Designing a nanobody against nucleoside 2-deoxyribosyltransferase

How do you grip a surface where a small greasy patch sits among acidic and basic side chains? Covering the patch releases water, but covering a charge is costly unless it finds a partner. That is the problem at this site on nucleoside 2-deoxyribosyltransferase from a Chloroflexota bacterium. Every structure and outcome here is computed rather than measured.

The target sequence is: MKVYLAARFTRRKEMQAYAEELIALGHGVTARWVTGPPQSSHHPDQVSGHSLAYEERVSVEDLKDVADADCIICFSEQPRETNTRGGRHVEFGLAVAADKRIILVGPRENVFHFLPVVENFRDWAALRKLLGAERAAAR

The starting nanobody, numbered sequentially along its chain, is: QVQLVESGGGLVQPRGSLRLSCAASGFTGYITRMSWYRQAPGKEREMVSTIKFLLGKINYSDSVKGRFTISRDNAKNTVYLHMNSLKPEDTAVYYCNAKYRYLSPWGQGTQVTVSS

Computed backbone of the complex, before any changes:
């Protein structure tokens, strides 16, 4: 299946490792913010270096990457540690509305993480075990 | 084992009505949508109607809009296809399909025959 990874941007290196594991299991990864070329020009602290056209382009790209996926894997944060830009929650909502497979790794951050469609896992190791079993069953 | 069982097919006169049922069993998690498809002899299987469970969104093919109604009974994990104003062109085997995690299981089908 084609997978979009949604997480806090500071976890990008962690997501790159997970993307490699997903590819090794025979999945695709659609998240260009994770698997794309080095992000030296896409710096979250580079406010003065970012044009409106740049922000418009990357936002459309992320939206298309979500739309192209069969499944979203959302990596949550502790509920009280909410100093994030919040884009991952928008991506979660879009994937729910588009009837995609919804996977959450980590604690439920908000009420929508309790939706019956959400498959919740404590950590990546637990999810990897399920995805490995699904791969074996599909052969 | 996940299983879908269709019922309610049969022989009916033109402009008649039928109600198909699809009972889902063995699903331990959330089913995201259920759909009706049909396949006439010598033709490809085609979508008839879909119901998405989370928000209740319903879609119909153009060929059945206004004549067919999909509904569900949450308590029984069952969907229905209410078919009205039936035409000979509606003659087909009707299949139930579900979306469940990575799986898209099918039922065995039920025959609907509209005789002139």
């Amino acid at each position: 299946m084609k997978v979009y990874l949604a997480a806090r941007f500071t976890r990008r290196k962690e997501m790159q490792a997970y993307a490699e594991e997903l590819i090794a299991l025979g999945h695709g990864v659609t998240a260009r913010w994770v698997t794309g070329p080095p992000q030296s020009s896409h710096h979250p602290d580079q406010v003065s270096g970012h044009s409106l056209a740049y922000e418009e382009r990357v936002s459309v790209e992320d939206l298309k990457d979500v739309a192209d996926a069969d499944c979203i894997i959302c990596f949550s944060e502790q509920p009280r540690e909410t100093n994030t830009r919040g884009g991952r929650h928008v991506e979660f909502g879009l994937a729910v509305a588009a009837d995609k497979r919804i996977i959450l790794v980590g604690p439920r951050e908000n009420v929508f993480h309790f939706l019956p469609v959400v498959e919740n896992f404590r950590d990546w190791a637990a999810l990897r075990k399920l995805l490995g079993a699904e791969r074996a069953a599909a052969r | 084992q996940v299983q879908l069982v269709e019922s309610g097919g049969g022989l009916v006169q033109p402009r008649g009505s039928l109600r198909l049922s699809c009972a889902a069993s063995g699903f331990t998690g959330y089913i995201t949508r259920m759909s009706w498809y049909r396949q006439a002899p010598g033709k490809e299987r085609e979508m008839v109607s879909t119901i998405k469970f989370l928000l209740g969104k319903i879609n119909y093919s153009d060929s059945v809009k206004g004549r067919f109604t999909i509904s569900r009974d949450n308590a029984k994990n069952t969907v229905y296809l209410h078919m009205n104003s039936l035409k000979p062109e509606d003659t087909a085997v009707y299949y139930c399909n579900a979306k469940y995690r990575y799986l898209s299981p099918w039922g065995q089908g039920t025959q609907v025959t509209v005789s002139s």

On the target, loop residues P116 and V117 form the patch. The charges include D99 and K100 in a loop, R101 and E119 on strands, and E134 on a helix.

1. We begin with Y30F in the binder's CDR1 loop, where tyrosine rests on target P116 and V117. Of the two, the starting design and this variant, the better predicted binder is the variant, which becomes the current lead. Phenylalanine keeps both contacts, suggesting that this nonpolar patch has little use for the hydroxyl.

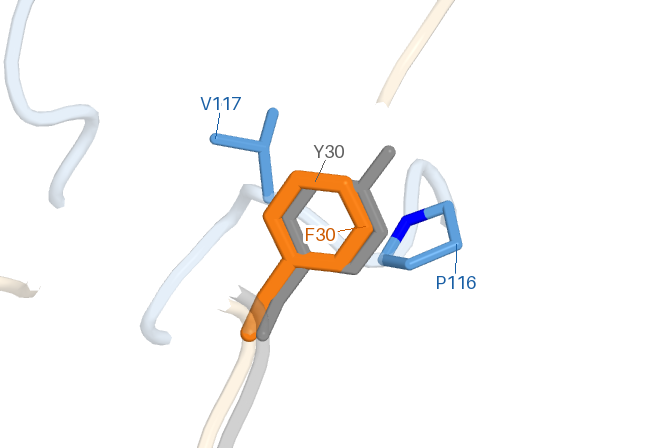
Y30F beside target P116 and V117, with the old side chain gray, the new one orange and target residues blue. Only one of the repeated predictions is pictured each time, with dashes for its possible hydrogen bonds; a bond that most other predictions lack is treated as absent in the text.

2. K99R changes a CDR3 lysine that hydrogen-bonds to the backbone of target D99. The binder bearing it is predicted to stick far worse than the current lead. It cannot be placed reliably on the target. The charge is unchanged, so perhaps arginine's broader tip fits poorly.

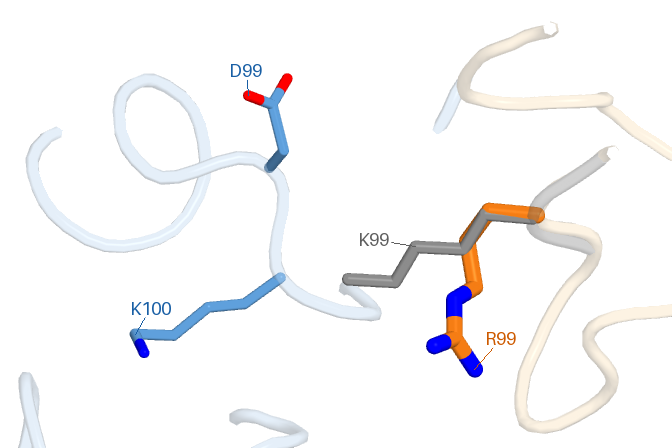
K99R laid onto the earlier design's pose, near target D99 and K100.

3. G29F replaces a CDR1 glycine that makes no lasting contact with the target. Built from the current lead, this design is modelled as much the weaker binder. No dependable binding arrangement emerges. Contacts don't explain this, though the loop may need glycine's flexibility or small size.

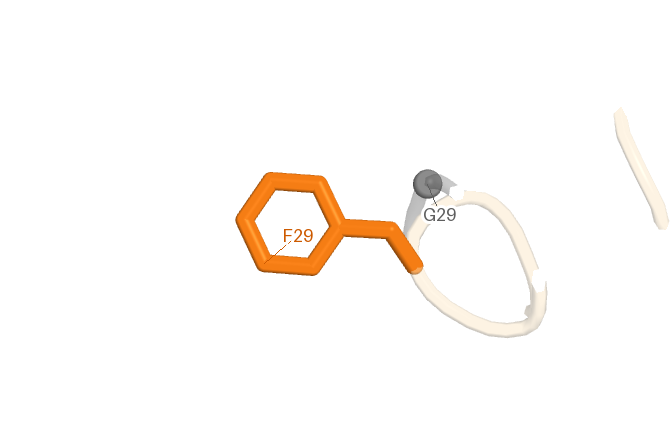
G29F laid onto the earlier design's pose, with no target residue close enough to draw.

4. R101P alters the binder's CDR3 arginine, which forms a salt bridge with target E119 and lies against the target's own R101, despite their like charges. Following this mutation, we expect the target to be bound far worse than by the current lead. The nanobody's placement becomes uncertain. Proline removes the charge and constrains the backbone, and either could matter.

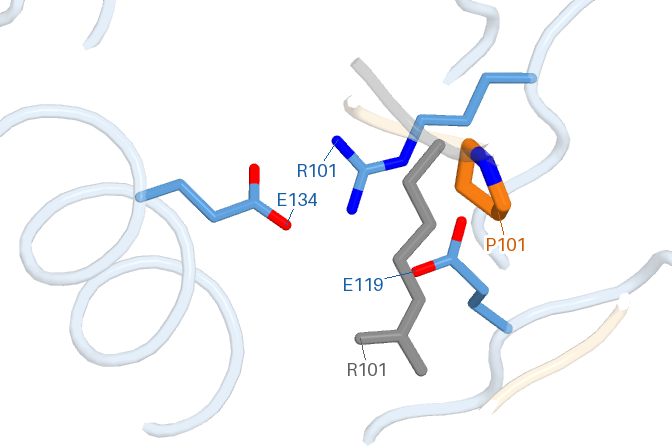
R101P superimposed on the earlier design's pose, near target R101, E119 and E134.

5. F30V and R101H together change the ring on target P116 and V117 and the arginine paired with target E119. Introducing them into the current lead sharply decreases its predicted affinity. No convincing complex forms. Valine covers less surface and histidine is mostly uncharged, but we cannot separate their effects.

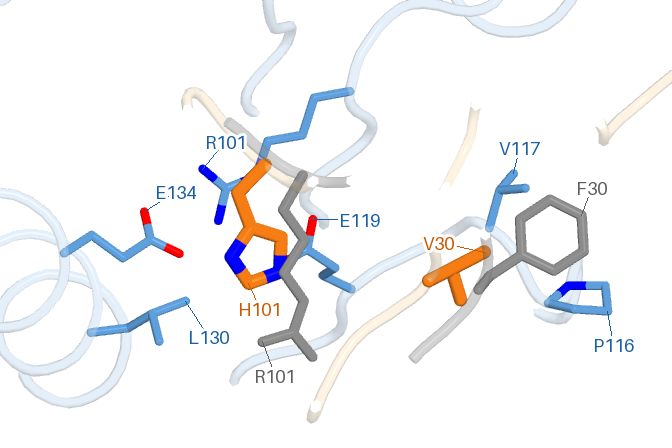
F30V and R101H, with target residues including R101, P116, V117 and E119.

6. R101D reverses the charge of that same binder arginine, next to target R101 and E119. Between this design and the current lead, the better predicted binder is the lead, by far. Again the docking is unresolved. An acid might complement the target's arginine, but pairing with E119 seems to matter more.

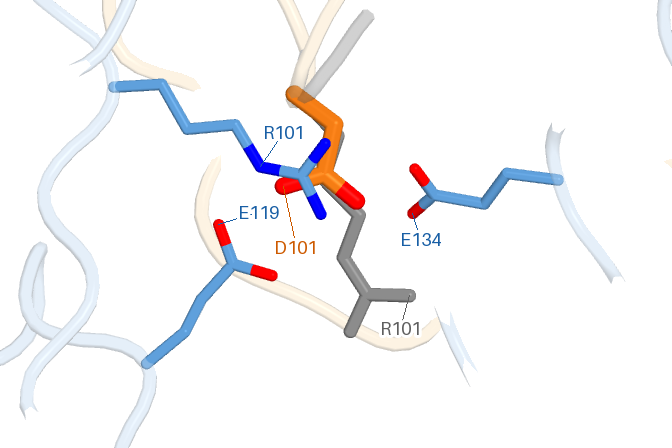
R101D laid onto the earlier design's pose, beside target R101, E119 and E134.

7. Now take T32N in CDR1 with K52R in CDR2. Both old residues touch target D99, the lysine through a salt bridge. The binder bearing both is predicted to stick better than the current lead, and replaces it. N32 hydrogen-bonds to D99, R52 only grazes it, and binder R33 regains a salt bridge to it seen in the starting design. This polar arrangement plausibly suits the aspartate, although neither mutation can take sole credit.

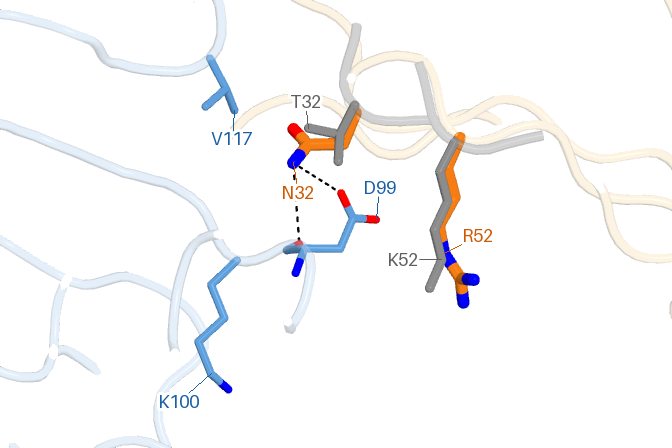
T32N and K52R, with target D99, K100 and V117.

8. F30Y restores the hydroxyl by target P116 and V117, while Y102G removes a CDR3 ring lying against target M1 and E134. Made from the current lead, this design is computed to be the weaker binder. Y30 keeps the patch, while G102 merely brushes target R101. Binder K99 gains a hydrogen bond to the target's D99 backbone, but the lost packing, the returning hydroxyl or both may outweigh it.

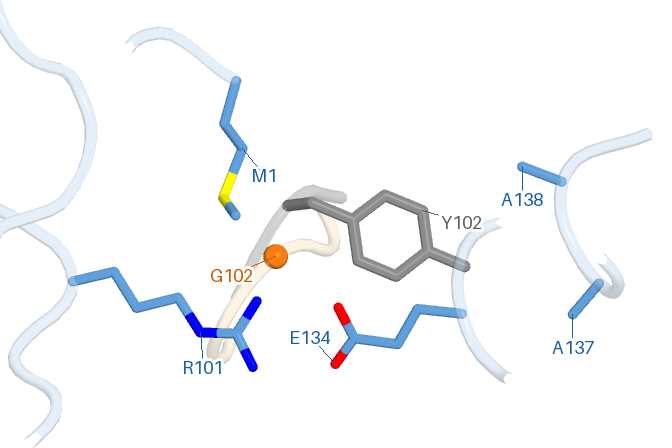
Y102G, with target residues including M1, R101 and E134.

9. Y102N swaps that same tyrosine, on target M1 and E134, for a small amide. After this mutation, the target is expected to be bound better than by the current lead, so we carry it forward. Asparagine touches the same residues, leaving the gain unexplained by contacts. A compact, neutral polar group may simply sit more comfortably here.

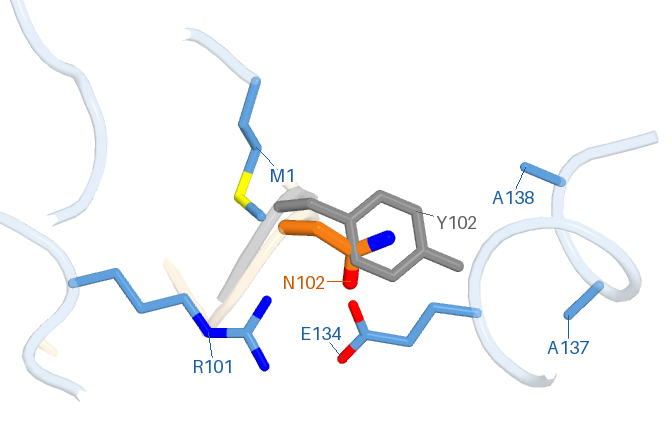
Y102N, with target M1, R101, E134, A137 and A138.

10. N102R puts a positive charge where asparagine meets target M1 and E134. Introducing it greatly lowers predicted affinity relative to the current lead. The arginine makes a salt bridge with E134 and hydrogen-bonds to its backbone, yet binder N32 loses its hydrogen bonds to target D99 and K100. An attractive local pairing apparently costs more elsewhere.

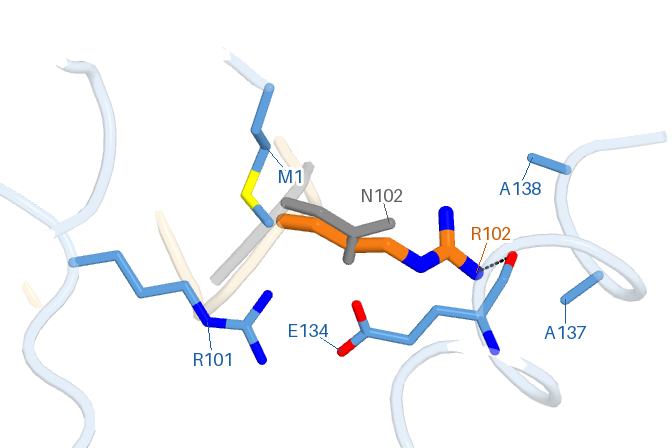
N102R, with target residues including M1, R101 and E134.

11. N102F places a nonpolar ring at that contact with target M1 and E134. Of this design and the current lead, the better modelled binder is the lead. Phenylalanine keeps both neighbours, but binder N32 loses its hydrogen bond to the target's D99 backbone. As with arginine, extra bulk may shift the nanobody.

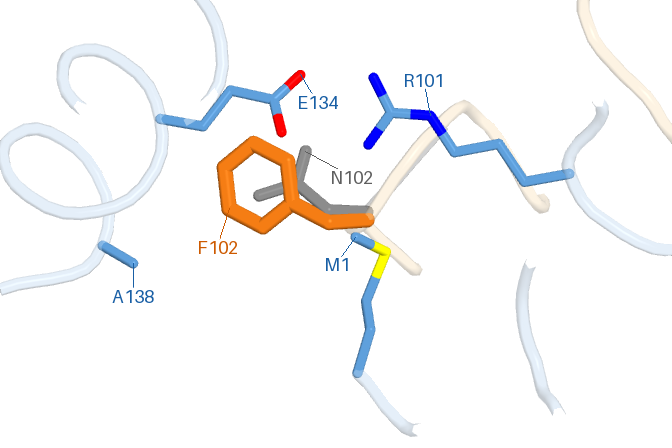
N102F, with target M1, R101, E134 and A138.

12. F30P replaces the binder's aromatic ring on target P116 and V117. With it, the nanobody is predicted to hold on far worse than the current lead. Proline touches target V117 and E119 instead. Binder L54 reaches V117, while binder R52 and N102 leave target D99 and E134, respectively, suggesting that the whole interface slips.

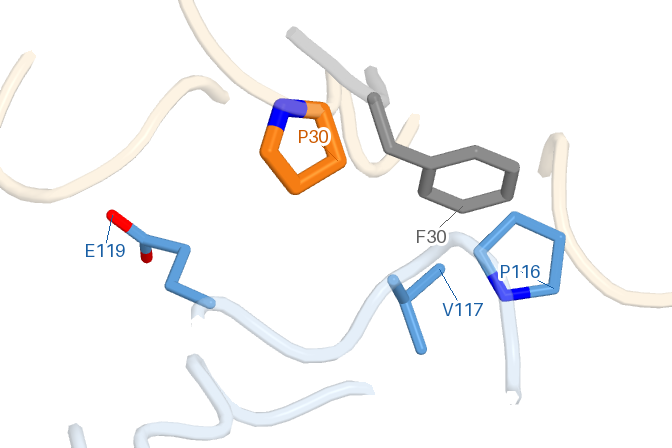
F30P, with target P116, V117 and E119.

13. F30I offers a branched aliphatic side chain where phenylalanine covers target P116 and V117. Derived from the current lead, this design is by far the weaker predicted binder. It finds no trustworthy position on the target, so being hydrophobic appears insufficient here.

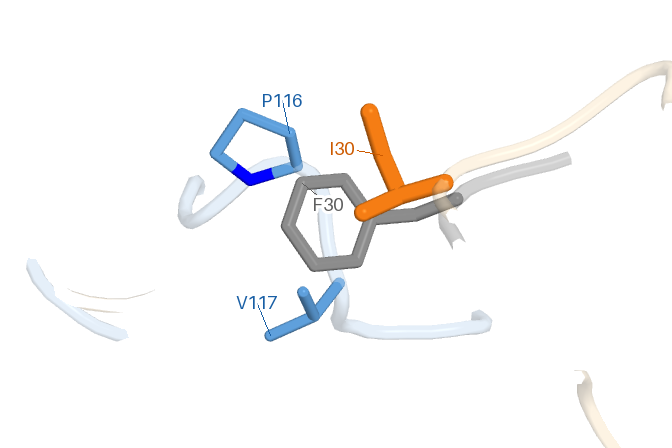
F30I beside target P116 and V117.

14. F30M changes the ring on the patch, while N32S shortens the residue that hydrogen-bonds to target D99 and to the backbone of D99 and K100. Following both, we expect the target to be held far less well than by the current lead. Methionine still contacts target P116 and V117, but serine scarcely reaches D99. The missing hydrogen bonds probably hurt, though methionine may too.

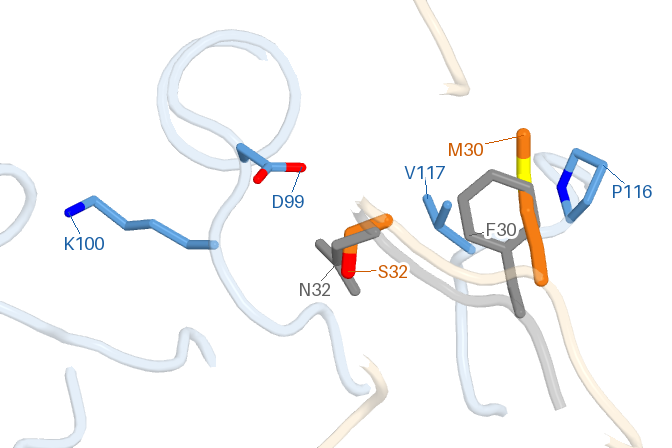
F30M and N32S, with target D99, K100, P116 and V117.

15. Here F30M, at the same patch, comes with R33K, at the binder's salt bridge to target D99. Introducing the pair into the current lead steeply reduces computed affinity. Methionine stays on the patch, but K33 makes no stable contact and binder N32 loses its bond to the D99 backbone. Arginine may support that network, although methionine's share is unknown.

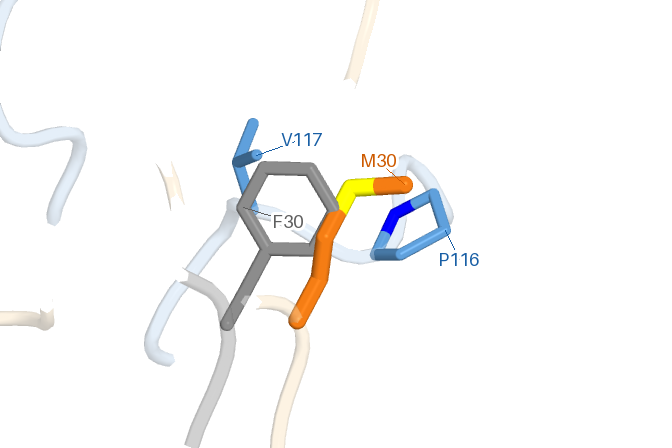
F30M beside target P116 and V117.

The best overall is design 9, carrying Y30F, T32N, K52R and Y102N. It is predicted to bind far better than the start, with moderate confidence in its interface.

Its sequence is: QVQLVESGGGLVQPRGSLRLSCAASGFTGFINRMSWYRQAPGKEREMVSTIRFLLGKINYSDSVKGRFTISRDNAKNTVYLHMNSLKPEDTAVYYCNAKYRNLSPWGQGTQVTVSS

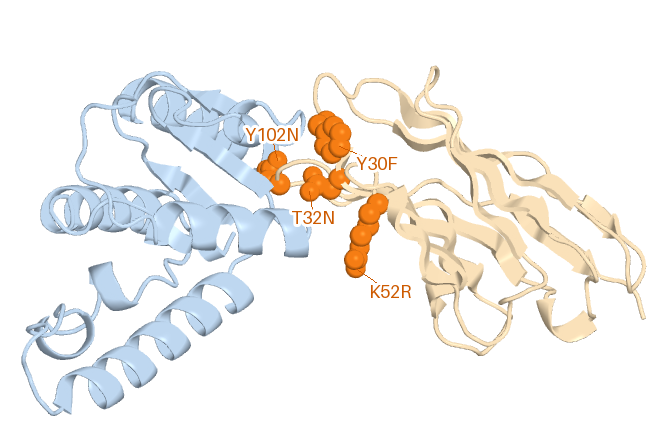
The final complex, with the target pale blue, the binder pale orange and side chains that differ from the start as orange spheres.

So what does this target want? The predictions favor phenylalanine at binder position 30, against target P116 and V117. Around target D99 and K100, they favor a hydrogen-bonding asparagine at 32 and a salt-bridging arginine at 33, accompanied by R52, whose separate value is untested. In CDR3 they favor arginine at 101 for target E119, and a compact amide at 102 for target M1 and E134. They also favor leaving binder G29 and K99 alone, and disfavor nonaromatic replacements at 30, bulk at 102, and new contacts that come at the expense of the hydrogen bonds around target D99.